# Side-chain changes in a nanobody directed at a predicted acetyltransferase

The target, a predicted acetyltransferase: MSHDGSAMNEAPAAPTVIRNDERNRYELKDGDELAGFAVFELSEGGRIAFTHTQIDKAFRGRGFGDIIASESLADAARRGETIVPLCPFIASYLKDHEVPGGVIDWPDESDAQESATTGESAG

The starting binder, a nanobody (VHH): QVQLVESGGGVVQAGGSLRLSCAASGSLDNILRLAWYRQAPGNVRRLVAAIIVGGGYTNYEDSVRGRFTISRDNAENTVSLQMNSLKPEDTAIYYCNVLQEQEGEIGLEESWGQGTQVTVSS

Predicted complex (target, then binder):
């Protein structure tokens, strides 16, 4: 079998996570390839709302979702930003993981109920 | 390839109300967020209100919470911003915004309206 550990030492480096303020997202890159991103919106008072997280299908199953969540949330915390988890993936991540030094402003159930009662038909 | 048509901007006295409307048409699949932004003179464009489709949450700038209400009419593909108790500091160009997941490959499509002026006089 061709399982040779020596040759595997040239495998791609671990993915990197960088913040792209021009596109309002953290980007996860595997080498030169964009493998995923976490979209955010900045607001007054130093708040950063995470609204959507996407990992390319070609890169799924490699733990990249947890990496982009952990790295982006840690970076936001280091910047002193208050994290607002509006994306289901980031919200789920934060229920199982702590962000050292991070301040989390959880969305309130009244905000969710308010959205659900407006713009929908009765029935 | 989403087209956004805004209406409802204008001049109103402080304490008054105004309702902005944004009609969305075109390829409306995979919507992730529907939002209103505003840009006051000399400032950057900032989020006012958003509906996060995947989570079912609304997100409001603190200065408008309790006064503004974002809503969506799925049957009419319309996003509205009801603005009550308006203040002079609410004067700005208001922009409708839609964020969608791209088809076929990783990426996002962001669409903007042309903006509508809201002026609140004292």
């Amino acid at each position: 079998m061709s399982h040779d550990g020596s040759a595997m030492n040239e495998a791609p480096a671990a993915p990197t996570v960088i913040r792209n303020d021009e596109r309002n997202r953290y980007e996860l890159k595997d080498g030169d390839e964009l493998a995923g991103f976490a979209v955010f919106e900045l607001s007054e008072g130093g708040r950063i709302a995470f609204t959507h997280t996407q990992i390319d299908k070609a890169f799924r199953g490699r733990g990249f979702g947890d990496i982009i969540a952990s790295e982006s949330l840690a970076d936001a915390a280091r910047r002193g930003e208050t994290i607002v988890p509006l994306c289901p993936f980031i919200a789920s991540y934060l229920k199982d993981h702590e962000v050292p030094g991070g301040v989390i402003d959880w969305p309130d159930e009244s905000d969710a109920q308010e959205s659900a009662t407006t713009g929908e038909s009765a029935g | 390839q989403v087209q956004l048509v805004e209406s409802g901007g204008g001049v109103v006295q402080a304490g008054g109300s105004l309702r902005l409307s944004c009609a969305a048409s075109g390829s409306l699949d995979n919507i992730l967020r529907l939002a209103w932004y505003r840009q006051a003179p000399g400032n950057v464009r900032r989020l006012v209100a958003a509906i996060i489709v995947g989570g079912g949450y609304t997100n409001y700038e603190d200065s408008v919470r309790g006064r503004f209400t974002i809503s969506r009419d799925n049957a009419e593909n319309t996003v509205s911003l009801q603005m009550n108790s308006l203040k002079p500091e609410d004067t700005a160009i208001y922009y409708c915004n839609v964020l969608q997941e791209q088809e076929g490959e990783i990426g996002l499509e962001e669409s903007w309206g042309q903006g509508t002026q809201v002026t609140v006089s004292s």

The site lies mainly on the target's β-strands, where Phe37, His52 and Leu86 offer packing surfaces alongside polar Gln54 and acidic Glu41. All three binder CDR loops make contact, and binder Arg33 forms a salt bridge with target Glu41. Numbering is sequential along each chain and follows no antibody scheme. Every structure and binding outcome described here is computed rather than measured.

1. The first mutant changes binder Ile106 to Phe in CDR3, where isoleucine rests against target Gly36, Phe37, Gln54 and Asp56. The change is predicted to help binding and is kept. In a shifted pose, the ring also reaches target Leu34, Ala35 and Ile55. This broader coverage probably outweighs losses elsewhere, including binder Tyr37's hydrogen bond to target Glu41.

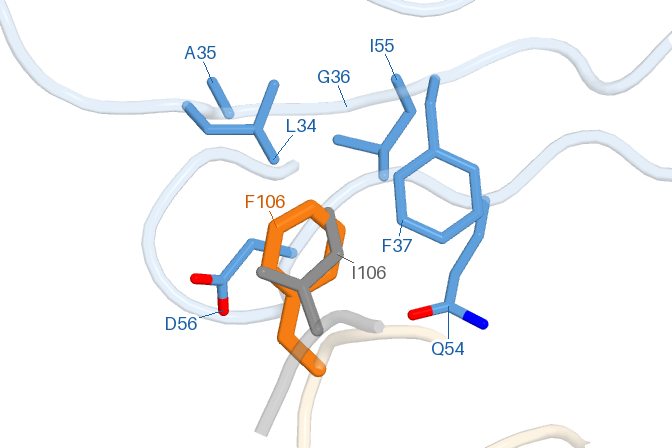
Ile106 to Phe, with the old side chain gray, the new one orange, and target residues Leu34 to Phe37 and Gln54 to Asp56 blue. Each close-up shows one of several predicted models, with close polar atoms joined by dashes; the text goes by what most predictions agree on, which may be fewer bonds.

2. Binder Tyr57 to Phe, at a CDR2 contact with target Leu86, is paired with Phe106 to Pro, on the patch around target Phe37. Given both changes, the model expects greatly diminished binding relative to the best design so far. No reliable pose emerges, and this mutant cannot separate their effects.

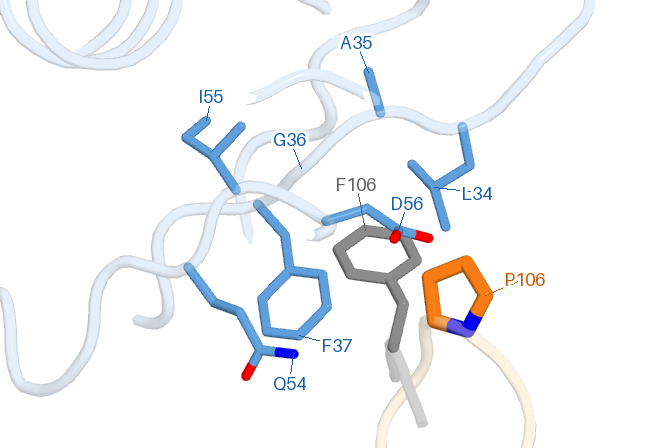
Phe106 to Pro, near target Gly36, Phe37 and Gln54.

3. Binder Leu32 to Gly removes a CDR1 side chain that lies against target His52. The mutant is predicted to grip far less firmly and cannot be placed with confidence. Lost packing and a more flexible loop are both plausible causes.

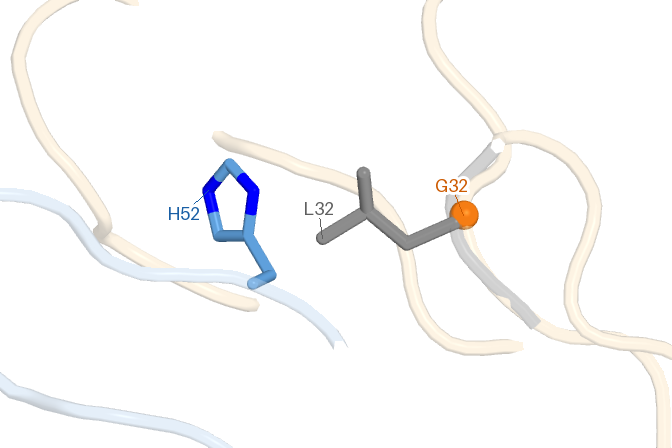
Leu32 to Gly, laid onto the earlier pose beside target His52.

4. Binder Leu32 to Gln, at the same contact, accompanies Gly107 to Asn, where the CDR3 backbone hydrogen-bonds to target Gln54. Together they severely hinder predicted binding, leaving no dependable pose. Either polarity at position 32 or crowding at position 107 could be responsible.

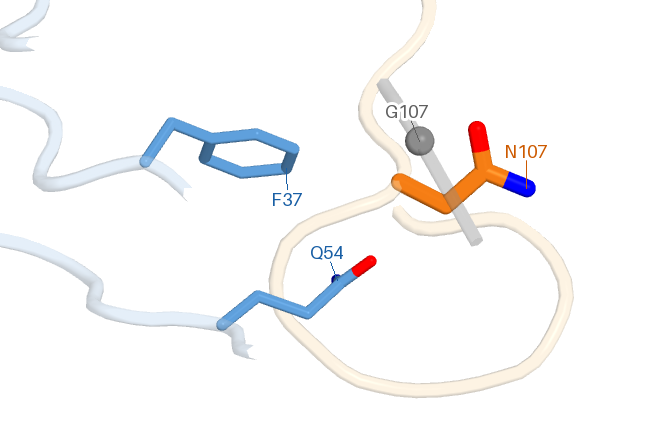
Gly107 to Asn, laid onto the earlier pose near target Phe37 and Gln54.

5. Binder Phe106 to Ser replaces the ring covering the target's Leu34–Phe37 and Gln54–Asp56 segments. The model expects much weaker binding and finds no convincing pose. Small, polar serine presumably cannot span the two segments.

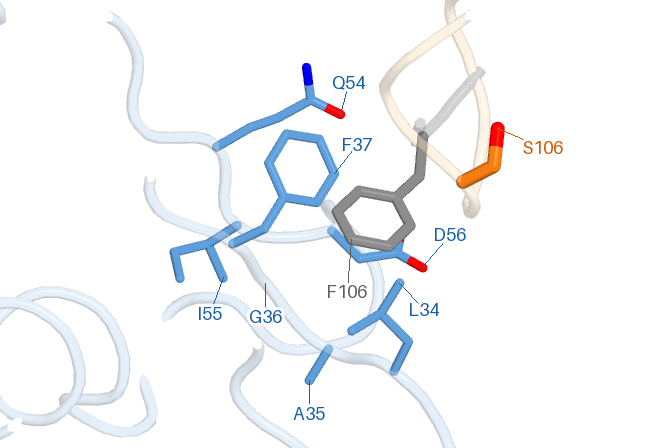
Phe106 to Ser, laid onto the earlier pose near target Leu34, Phe37 and Ile55.

6. Binder Leu108 to Phe alters a CDR3 residue that leans on target Phe37. The computed grip is far looser, and the binder's placement is uncertain. A larger, rigid ring may not fit where leucine does.

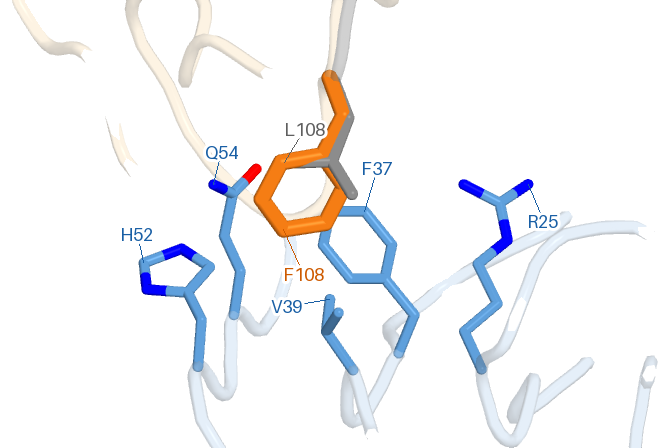
Leu108 to Phe, laid onto the earlier pose near target Phe37, Val39 and His52.

7. Binder Asn30 to Gly in CDR1 comes with Glu105 to Thr in CDR3. Asn30 has no persistent target contact, and Glu105 only grazes target Gln54. The pair is predicted to help binding, and both are carried forward. Neither new residue touches the target steadily, but the pose shifts: binder Asn59 gains a hydrogen bond to target Glu41, while binder Gly107 loses its bond to target Gln54. The contacts do not reveal which change matters or why.

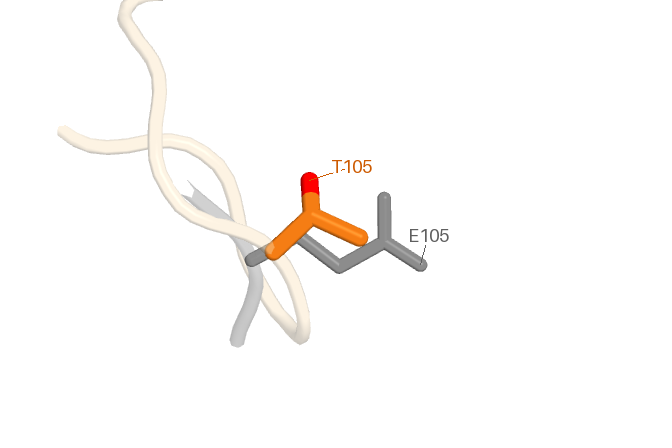
Glu105 to Thr, with no target residue near enough to draw.

8. Binder Tyr57 to Trp enlarges a side chain now touching target Leu86, Pro107, Asp111 and Ala112. Given this change, the model expects greatly improved binding, making this the best design so far. The pose shifts, and the indole lies against target Glu41, Ser43, Ala49 and Leu86. Binder Asn59 gains a hydrogen bond to the backbone of target Leu42 and packing with Ser43, while binder Arg65 packs against target Glu44. The broad ring probably favors a seating that permits these supporting contacts.

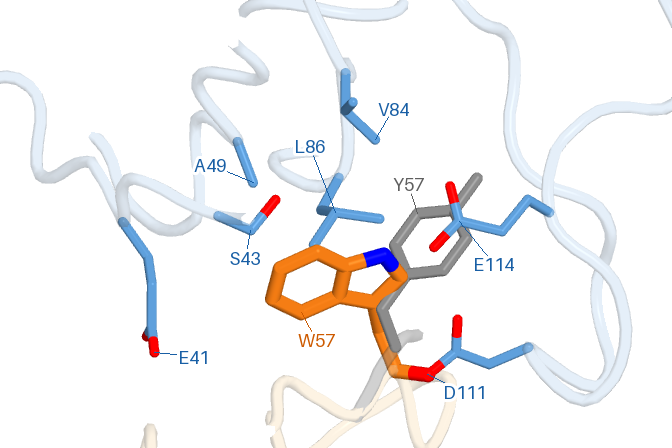
Tyr57 to Trp, with the old binder laid onto the new pose near target Glu41, Ser43, Ala49 and Leu86.

9. Binder Leu32 to Thr shortens the side chain that meets target His52. The mutant is predicted to grip far less firmly than the best design so far. Threonine still reaches the histidine, but the pose moves, and binder Asn59 and Arg65 lose their supporting contacts. Leucine's longer, nonpolar side chain may help set the binder's position.

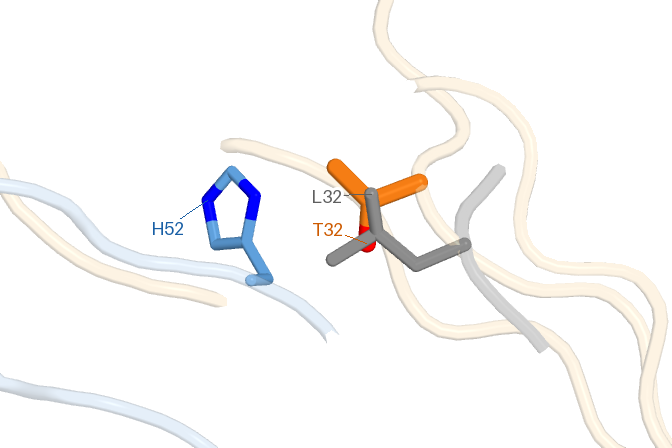
Leu32 to Thr, beside target His52.

10. Binder Trp57 to Leu puts an aliphatic group where the indole meets target Glu41, Ser43, Ala49 and Leu86. This strongly hinders modelled binding. Leucine touches target Leu86, Pro107 and Ala112 in a shifted pose that lacks the supporting contacts. It seems too small to replace the indole, and a new salt bridge from binder Arg46 to target Glu44 does not compensate.

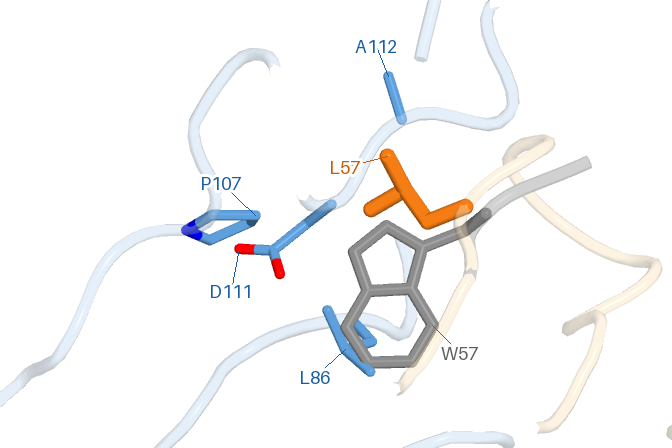
Trp57 to Leu, with the old binder laid onto the new pose near target Leu86, Pro107 and Ala112.

11. Binder Phe106 to Gln exchanges the ring over target Gly36 and Phe37 for an amide. Expected binding is sharply diminished, with no trustworthy pose. Length alone appears to be no substitute for a flat, nonpolar face.

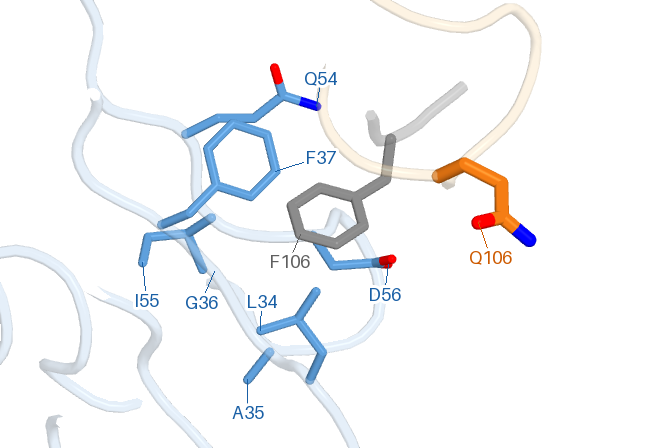
Phe106 to Gln, near target Gly36, Phe37 and Asp56.

12. Binder Trp57 to Thr and Phe106 to Pro alter the contacts around target Leu86 and Phe37, respectively. The predicted hold is far weaker, and no pose is well defined. Removing both rings probably costs extensive packing, although each one's share is unknown.

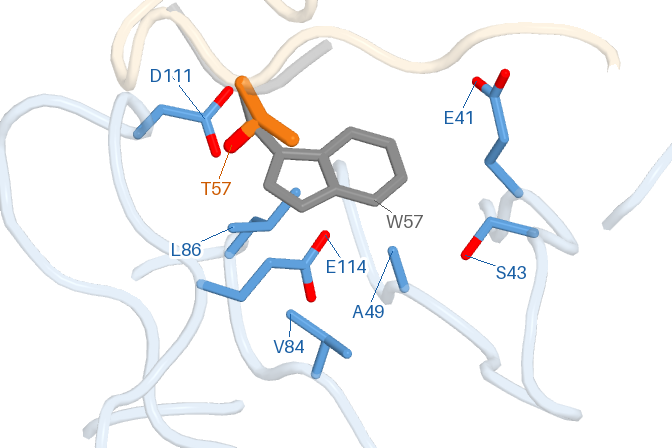
Trp57 to Thr, laid onto the earlier pose near target Glu41, Ser43 and Leu86.

13. Binder Trp57 to Tyr and Phe106 to Ile restore the starting residues at those same two patches. The reversal is predicted to hinder binding greatly. Tyrosine retains only target Leu86, isoleucine misses target Leu34, Ala35 and Ile55, and the supporting contacts disappear. Reduced coverage at either patch could contribute.

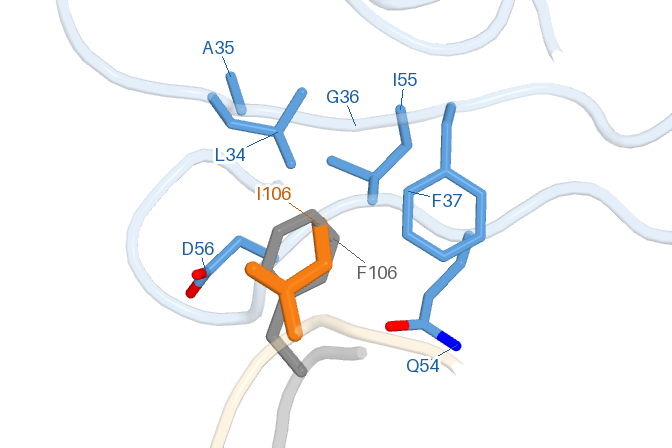
Phe106 to Ile, near target Leu34, Phe37 and Ile55.

14. Binder Asn59 to Thr changes a CDR2 residue that touches target Ser43 and hydrogen-bonds to target Glu41 and the Leu42 backbone. The model expects much poorer binding. In a shifted pose, threonine merely brushes target Leu86, and binder Arg65 loses its salt bridge to target Glu44. A short hydroxyl side chain probably cannot reproduce the amide's bonds.

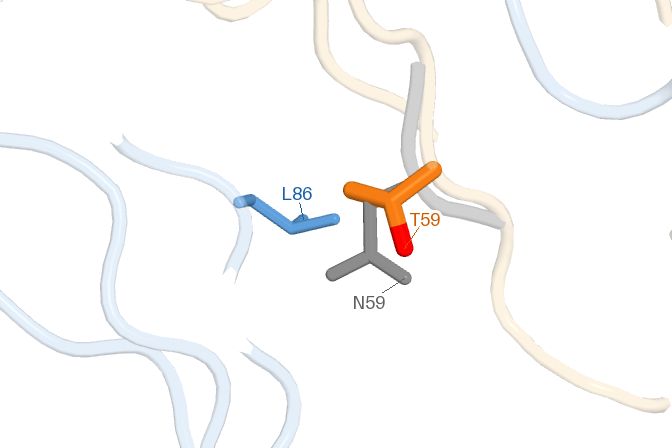
Asn59 to Thr, with the old binder laid onto the new pose beside target Leu86.

15. Binder Phe106 to Pro, now made alone, replaces the ring spanning the target's Phe37 and Gln54 segments. The computed grip is far less firm, with no credible pose. Proline lacks the aromatic surface and may also distort CDR3, which could suffice to explain both double mutants containing it.

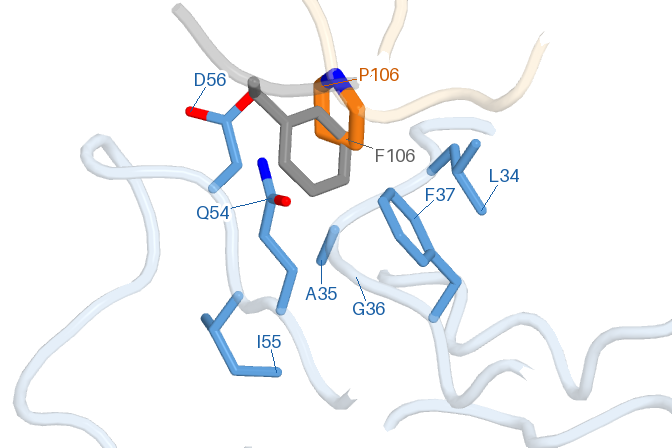
Phe106 to Pro, near target Ala35, Phe37 and Gln54.

16. Binder Leu108 to Ala trims the side chain resting on target Phe37. The change hinders predicted binding. Alanine keeps that contact, but the binder shifts and loses the supporting contacts of Asn59 and Arg65, suggesting that leucine's bulk helps maintain the pose.

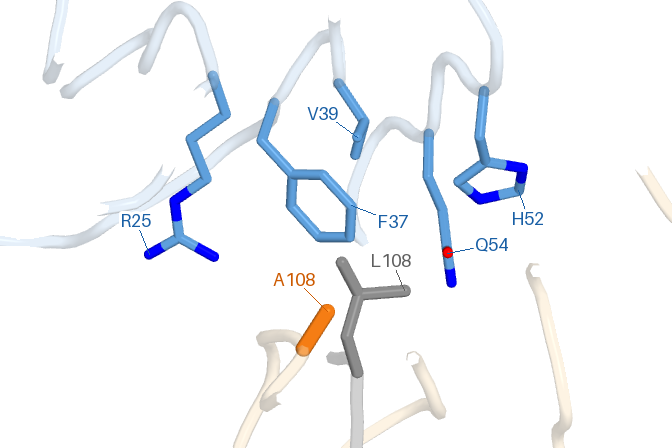
Leu108 to Ala, near target Phe37, Val39 and His52.

17. Binder Gly55 to Tyr adds a ring at a CDR2 position that lightly touches target Ser110 and Asp111. Expected binding is essentially unaltered, and the change is not kept. As the pose shifts, tyrosine meets target Leu86 and binder Ile52 meets target Glu41. The contacts do not explain why this added packing brings no gain.

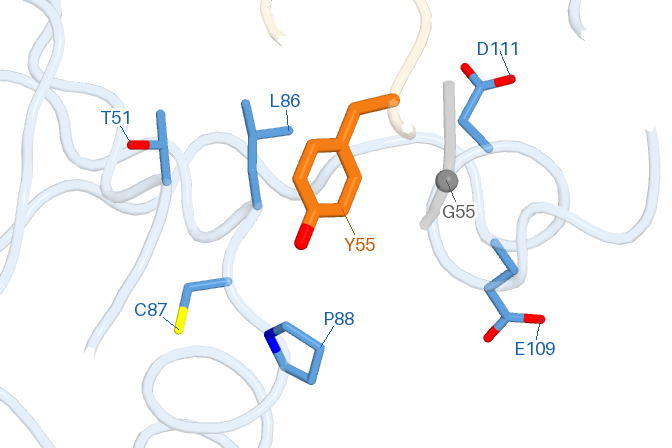
Gly55 to Tyr, near target Thr51, Leu86 and Asp111.

18. Binder Leu108 to Thr introduces a hydroxyl where leucine meets target Phe37. The mutant is predicted to grip much less firmly. Threonine keeps that contact and hydrogen-bonds to target Arg25, but the pose moves and the supporting contacts are lost. Leucine's shape apparently matters more than the added bond.

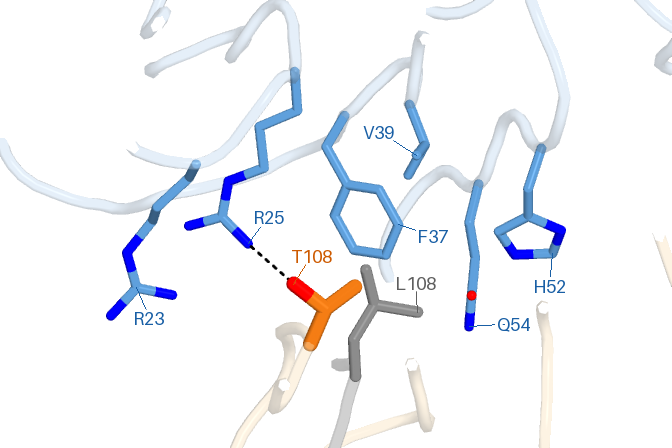
Leu108 to Thr, near target Arg25, Phe37 and Val39.

The best design overall is mutant 8, predicted to bind far better than the start, with a confidently modelled interface. It carries Asn30 to Gly, Tyr57 to Trp, Glu105 to Thr and Ile106 to Phe.

Its sequence: QVQLVESGGGVVQAGGSLRLSCAASGSLDGILRLAWYRQAPGNVRRLVAAIIVGGGWTNYEDSVRGRFTISRDNAENTVSLQMNSLKPEDTAIYYCNVLQEQEGTFGLEESWGQGTQVTVSS

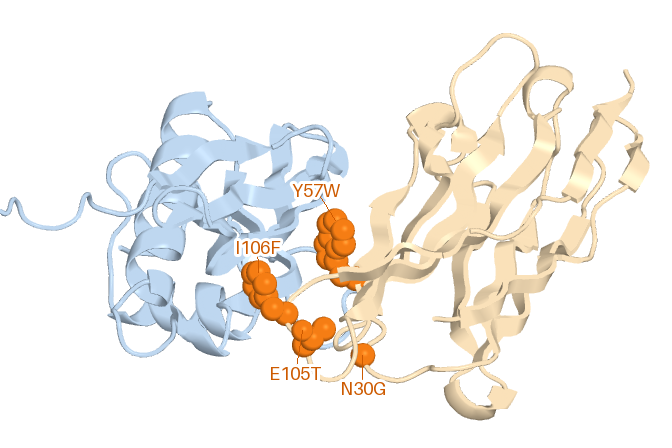
The whole final complex, with the target pale blue, the binder pale orange and the side chains that differ from the start as orange spheres.

Against this target, the predictions favor a binder with two large aromatic anchors: Phe106 across the target's Leu34–Phe37 and Gln54–Asp56 segments, and Trp57 against target Glu41, Ser43, Ala49 and Leu86. They favor medium-sized, nonpolar leucines at binder positions 32 and 108, facing target His52 and Phe37. Binder Asn59 supplies an amide for target Glu41 and the Leu42 backbone, while binder Arg33 and Arg65, neither of which is varied, form salt bridges with target Glu41 and Glu44. Binder Gly30 and Thr105 are supported only as a pair, and position 55 tolerates tyrosine. The predictions disfavor smaller or polar replacements for either anchor or either leucine, as well as proline at 106, phenylalanine at 108 and threonine at 59.